# Recognizing platelet-activating factor acetylhydrolase IB subunit alpha1

A site built from strands, helices and loops poses two chemical problems at once: its backbone groups need hydrogen-bond partners, and its nonpolar side chains need a complementary surface. A 63-residue minibinder faced such a site on platelet-activating factor acetylhydrolase IB subunit alpha1. All structures and changes in binding described here were computed, not measured.

Target sequence: MMPLCPHTSCPQIWRELFSPLHALNFGIGGDSTQHVLWRLENGELEHIRPKIVVVWVGTNNHGHTAEQVTGGIKAIVQLVNERQPQARVVVLGLLPRGQHPNPLREKNRRVNELVRAALAGHPRAHFLDADPGFVHSDGTISHHDMYDYLHLSRLGYTPVCRALHSLLLRLLTQDQGQGGAPLPEPSP

Starting binder and first baseline: MSFIFLIILILDKKNDEENRKEKKKVYLKLLKIYKKKAKETGNKIYKKAYKEIKKQFIFEFKP

Co-folded model of the target and the binder:
Amino acid sequence: MMPLCPHTSCPQIWRELFSPLHALNFGIGGDSTQHVLWRLENGELEHIRPKIVVVWVGTNNHGHTAEQVTGGIKAIVQLVNERQPQARVVVLGLLPRGQHPNPLREKNRRVNELVRAALAGHPRAHFLDADPGFVHSDGTISHHDMYDYLHLSRLGYTPVCRALHSLLLRLLTQDQGQGGAPLPEPSP
Amino acid sequence: MSFIFLIILILDKKNDEENRKEKKKVYLKLLKIYKKKAKETGNKIYKKAYKEIKKQFIFEFKP
Repeated sequence: MMPLCPHTSCPQIWRELFSPLHALNFGIGGDSTQHVLWRLENGELEHIRPKIVVVWVGTNNHGHTAEQVTGGIKAIVQLVNERQPQARVVVLGLLPRGQHPNPLREKNRRVNELVRAALAGHPRAHFLDADPGFVHSDGTISHHDMYDYLHLSRLGYTPVCRALHSLLLRLLTQDQGQGGAPLPEPSP
Repeated sequence: MSFIFLIILILDKKNDEENRKEKKKVYLKLLKIYKKKAKETGNKIYKKAYKEIKKQFIFEFKP
């Protein structure tokens, strides 16, 4: 009996790219920045010592401005930095949505601009725009990439997950290549 | 709805068996937390969180 796909249209992508990195997936469809912040405050960070935390949130912040969504993402990054100072944070950019041009595409683009600027120069937080070009030259998104013009198909997930995986490998290699530095020890 | 994607990498364990045991412990703790919150609040968001984390647990730890 085959297991259910946990977070993508194709469980093979997870097993190929992220399971070998010993990834934990706490993704919950429909969550806003406030829901993610609550979960991080209420258990998701308390019994683990992650090397990297990946955050992909904001598409579901209905009724919020781009500035409000950005503020929520920044609060999440700050919380992770405070609770897990050894961890790097990767923030994935929001994707375009809708079959045709619409204001939510513009809002998501603005969030990405604001978050990229907010993380610029941050020593342990990284912004990744993993959009492979889902909006075509005629302004449309294909249902082959997003089956309802919002949720990714397996084909749509592939380039996004590969871009994320490439960044994760680079960051993990950077941390392993730092020879000779002593680990920080807490002082009473 | 877009999926929210929170990935935490646990790489300090000696081998894959130890990493697998640690992942299982984390999922079990989260399942308890979300079940408790769902009962305390009646909020469908916590029921959804429990169901999604349980699907991930089954995917990772059942044949």

## Round 1: Glu52Gln and Glu60Arg

With glutamine in place of Glu52 and arginine in place of Glu60, interaction was predicted to be disfavoured. In the binder's second helix, Gln52 gained a hydrogen bond to the backbone of target Gly29, but position 60 lost one to target Trp14, perhaps because arginine cannot replace a carboxylate as an acceptor.

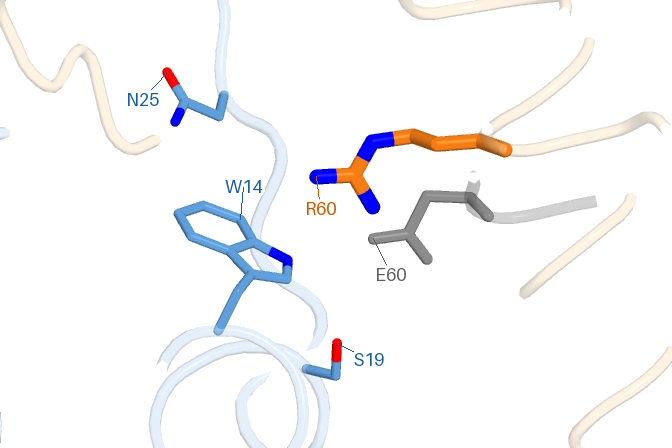
Glu60Arg, with the old side chain gray, the new one orange and target Trp14, Ser19 and Asn25 blue. Each close-up shows one of several predicted models, with close polar atoms joined by dashes; the text counts only contacts that most of the models share.

## Round 2: Ile7Phe and Ile45Phe

Phenylalanine in place of both Ile7 and Ile45 spared predicted affinity, and the baseline stood. In the binder's strand, Phe7 added target Phe18, Ala23, Leu164 and Leu168, while helical Phe45 added target Trp38 and Arg39. Hydrogen bonds lost elsewhere may have offset this packing.

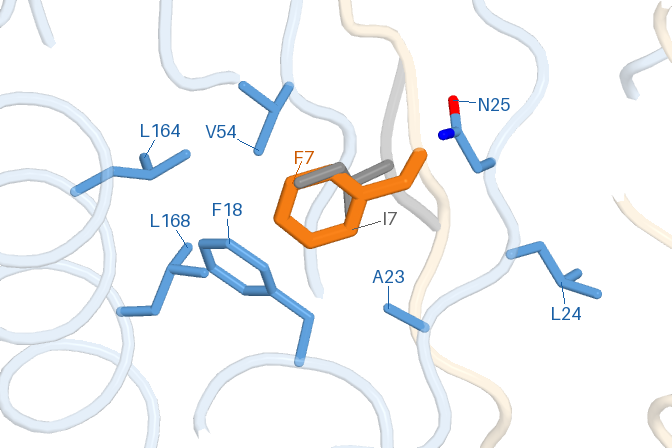
Ile7Phe with target Phe18, Val54 and Leu168.

## Round 3: Ile4Phe and Gln56Arg

Phenylalanine in place of Ile4, with arginine in place of Gln56, tended to worsen modelled binding. Loop residue 4 exchanged target Asp31 and Val57 for a patch around Phe26, and Arg56 hydrogen-bonded to target Asn25 and Gly27. Binder Tyr27 lost its hold on that same stretch, suggesting competition.

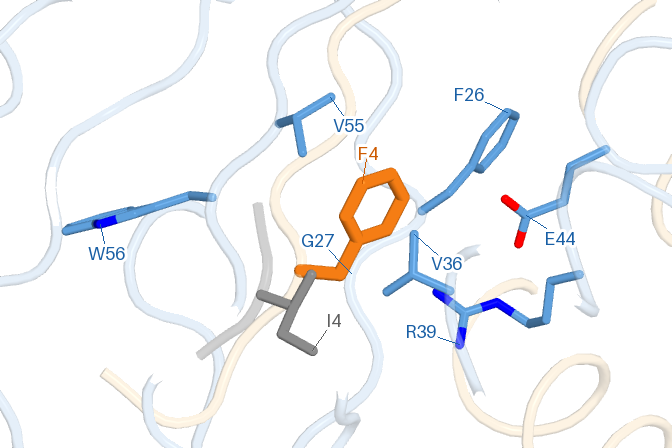
Ile4Phe with target Phe26, Gly27 and Val36.

## Round 4: Leu9Phe and Ile45Tyr

With phenylalanine in place of Leu9 and tyrosine in place of Ile45, predicted interaction was favoured, and both entered the baseline. The strand changed register: Phe9 settled among target Phe26, Leu40, Leu45, Ile48 and Val53, while binder Ile10 inherited the former site of Leu9. Tyr45 hydrogen-bonded to target Asp31 and Arg39, as neither an isoleucine nor a phenylalanine side chain could. Either substitution might explain the gain.

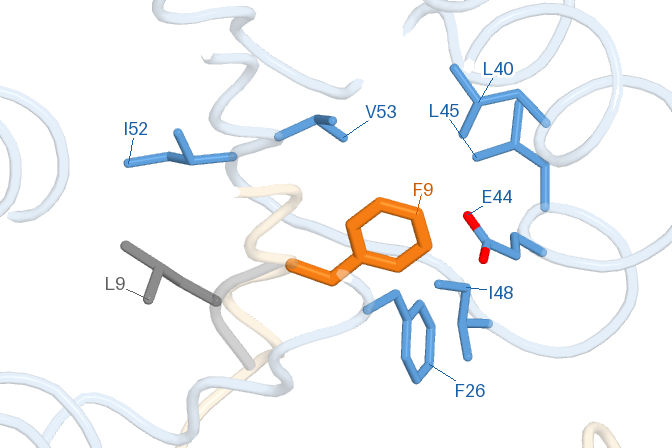
Leu9Phe with target Phe26, Leu40 and Ile48, the old binder overlaid on the new pose.

## Round 5: Tyr27Phe and Tyr34Leu

Phenylalanine in place of Tyr27 and leucine in place of Tyr34 compromised predicted affinity. Both substitutions removed hydroxyls from the first helix. Phe27 kept its packing but lost the hydrogen bond to target Asn25, and Leu34 lost that to target Glu44, plausibly explaining the decline.

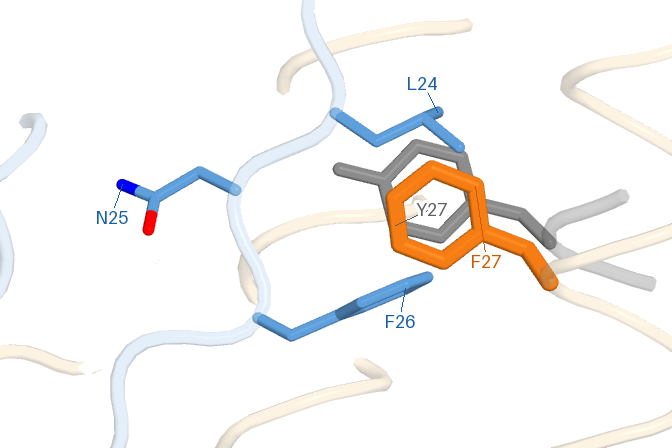
Tyr27Phe with target Leu24, Asn25 and Phe26.

## Round 6: Ile10Met and Ala49Asp

Methionine in place of Ile10, with aspartate in place of Ala49, greatly worsened modelled binding. The binder shifted, and Met10 gave up nonpolar packing and backbone pairing with target Lys51 and Ile52. Isoleucine's branched shape may have suited the strand better. Asp49 formed a salt bridge with target Arg39 but approached the like charge of target Glu44.

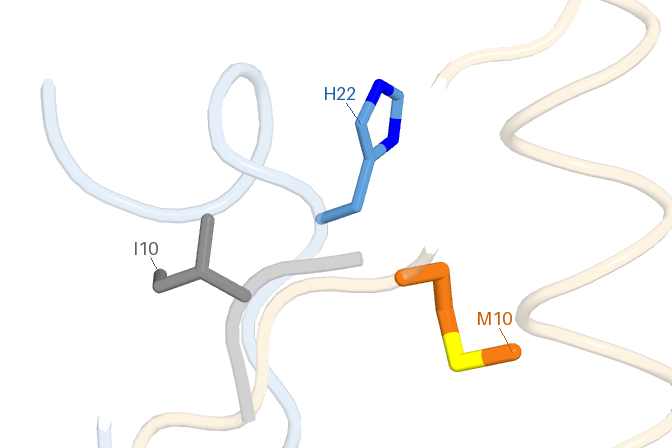
Ile10Met with target His22, the old binder overlaid on the new pose.

## Round 7: Asp12Tyr and Tyr34Leu

With tyrosine in place of Asp12 and leucine in place of Tyr34, computed interaction was disfavoured. Loop residue 12 traded its salt bridge with target Lys51 for packing against target Leu21 and Leu172, while Leu34 found no lasting partner. Both variants carrying Leu34 fared worse, though neither isolated it.

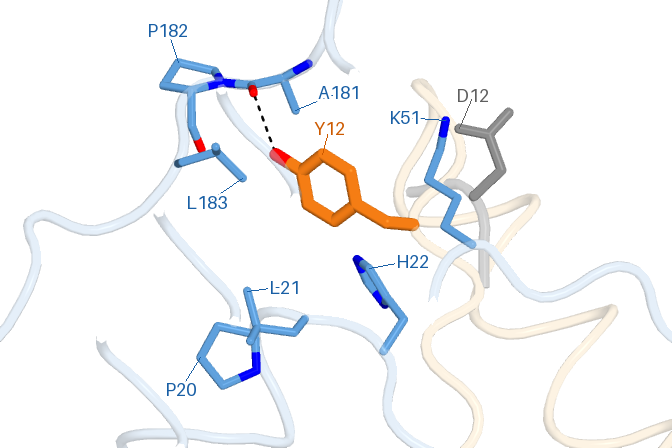
Asp12Tyr with target Leu21, His22 and Lys51.

## Round 8: Phe3Met and Lys13Arg

Methionine in place of Phe3 and arginine in place of Lys13 left predicted affinity about level and were not retained. Residue 3 moved from target Leu4 and Tyr157 to Trp56, and residue 13 released target Pro20. These loop contacts appeared negotiable.

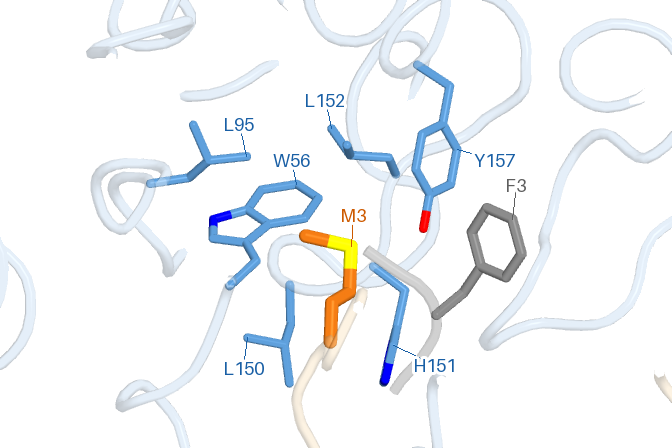
Phe3Met with target Trp56 and Tyr157, the old binder overlaid on the new pose.

## Round 9: Ile7Leu and Lys29Arg

Leucine in place of Ile7, with arginine in place of Lys29, tended to improve modelled binding, giving a new baseline. Leu7 extended its backbone pairing to target Gly27. Arg29, whose guanidinium offers several donors, hydrogen-bonded from the first helix to the backbone of target Gly43 and Glu46. Their contributions could not be separated.

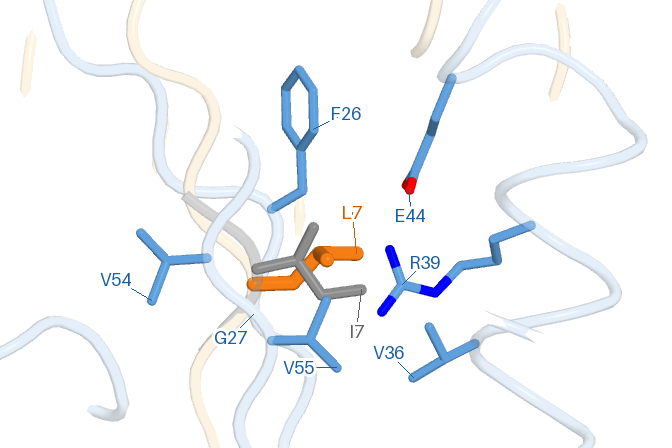
Ile7Leu with target Phe26, Gly27 and Val36.

## Round 10: Leu11Tyr and Asn19Gln

With tyrosine in place of Leu11 and glutamine in place of Asn19, predicted interaction was strongly disfavoured. Gln19 gained a hydrogen bond to target His22, but the binder moved and Tyr11 lost target His22, Leu24, Ile48 and Pro50. The ring was perhaps too bulky for the strand's end.

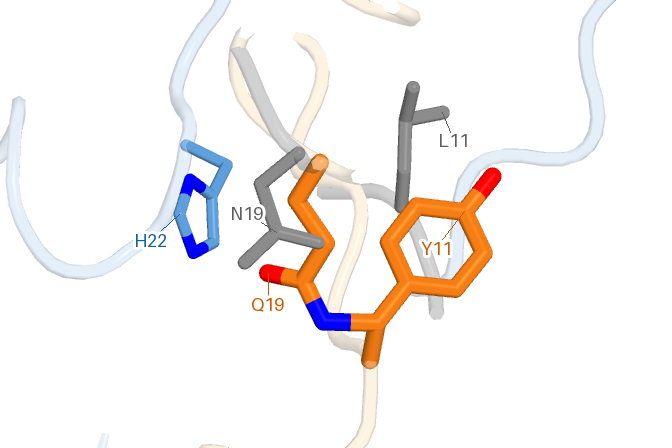
Leu11Tyr and Asn19Gln with target His22, the old binder overlaid on the new pose.

## Round 11: Ile4Val and Glu52Asp

Valine in place of Ile4 and aspartate in place of Glu52 compromised computed affinity. Both shortened a side chain. Val4 left target Thr59, Leu150 and His151 for Pro3 and Trp56. Asp52 hydrogen-bonded to target Gly29, but binder Leu7 lost target Gly27 and Val36, possibly loosening the strand.

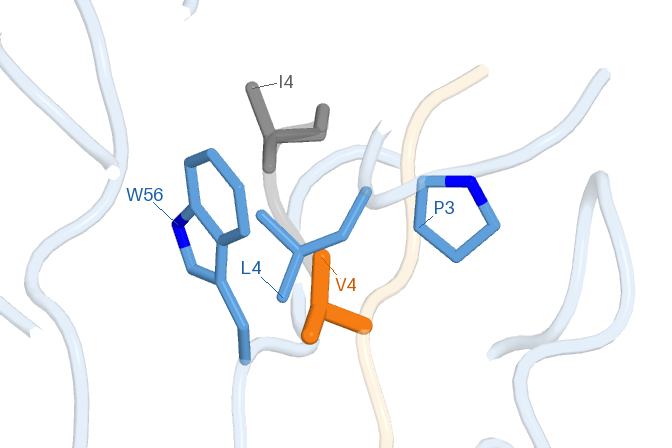
Ile4Val with target Pro3 and Trp56, the old binder overlaid on the new pose.

## Round 12: Met1Leu and Ala49Tyr

Leucine in place of Met1, with tyrosine in place of Ala49, tended to worsen predicted binding. The Leu1 backbone bonded to target His151, and Tyr49 covered target Ile28, Trp38 and Arg39, while binder Tyr34 lost that arginine. The contacts did not clearly explain the decline.

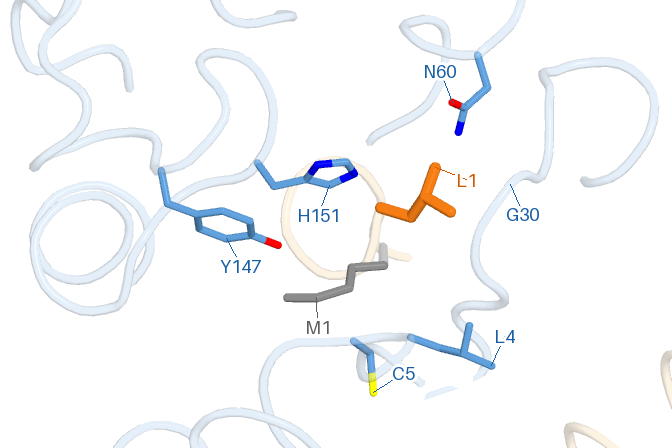
Met1Leu with target Leu4, Cys5 and His151.

## Round 13: Leu6Asn and Gln56Tyr

With asparagine in place of Leu6 and tyrosine in place of Gln56, modelled interaction was favoured, and both joined the baseline. Just before the strand, Asn6 kept its backbone pairing with target Trp56 and added hydrogen bonds to target Arg39 and the Ile28 backbone, suggesting that an amide suited this polar spot. Tyr56 lay across target Asn25 to Gly27, bonding to the glycine's backbone. Either could have helped.

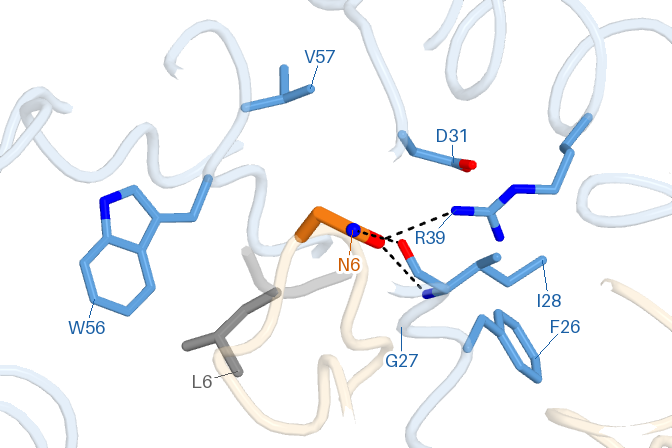
Leu6Asn with target Ile28, Arg39 and Trp56.

## Round 14: Met1Leu and Leu11Asn

Leucine in place of Met1 and asparagine in place of Leu11 spared predicted affinity, leaving the baseline unchanged. Leu1 only grazed the target. Asn11 lost leucine's packing but paired with the backbone of target Leu21 and His22. Set against round 10, this suggested that pairing mattered more here than hydrophobicity.

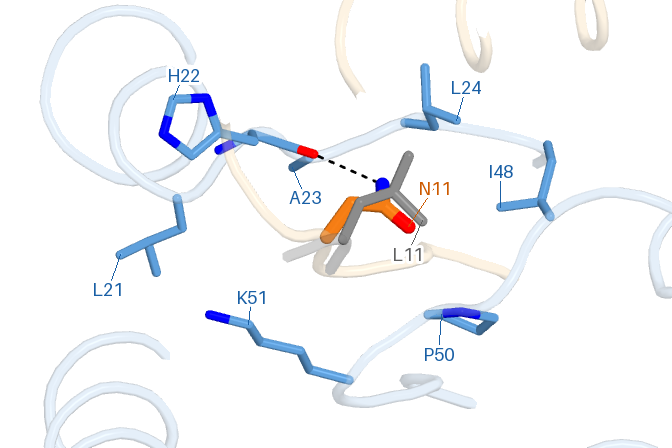
Leu11Asn with target Leu21, His22 and Leu24.

## Round 15: Tyr46Ile and Ala49Leu

Isoleucine in place of Tyr46, with leucine in place of Ala49, tended to leave modelled binding alone, and neither was kept. Ile46 still met target Trp38, and Leu49 packed against target Ile28, Trp38 and Arg39. Binder Tyr45 lost its hydrogen bond to that arginine, perhaps cancelling any gain.

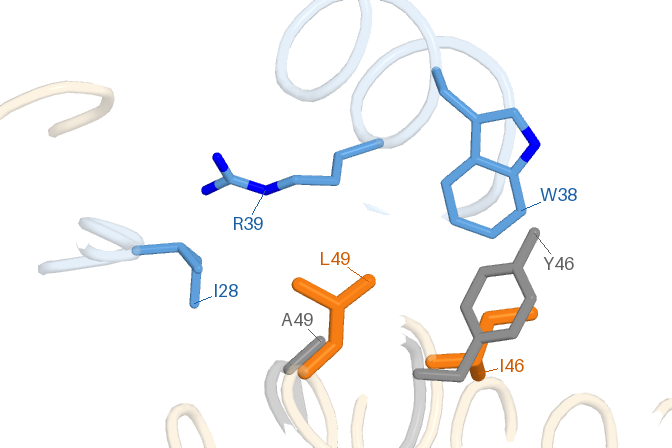
Ala49Leu and Tyr46Ile with target Ile28, Trp38 and Arg39.

## What the target wanted

The best design, from round 13, was predicted to bind far better than the start, with a confidently modelled interface. It carried the new residues Asn6, Leu7, Phe9, Arg29, Tyr45 and Tyr56.

Final sequence: MSFIFNLIFILDKKNDEENRKEKKKVYLRLLKIYKKKAKETGNKYYKKAYKEIKKYFIFEFKP

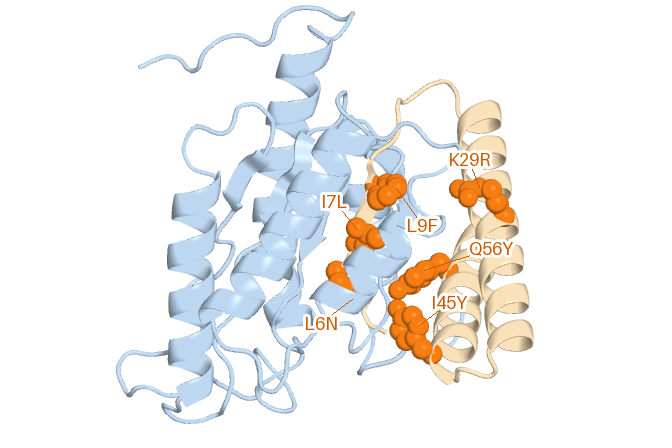
The final complex, with the target pale blue, the binder pale orange and substituted side chains as orange spheres.

The predictions favoured a binder strand paired with the target's backbone, bearing aliphatic side chains at 7, 8 and 10 and an aromatic ring at 9, flanked by an amide at 6 and a carboxylate at 12. On the helices, they favoured arginine at 29 and tyrosines at 27, 34, 45 and 56, which combined packing with hydrogen bonding.

Because substitutions came in pairs, these assignments remained inferences. The predictions argued against replacing binder Ile4, Glu52 or Glu60, removing bonded hydroxyls, or placing an acid or a ring at 49. Above all, they disfavoured changes that unpaired the binder's backbone at 10 or 11.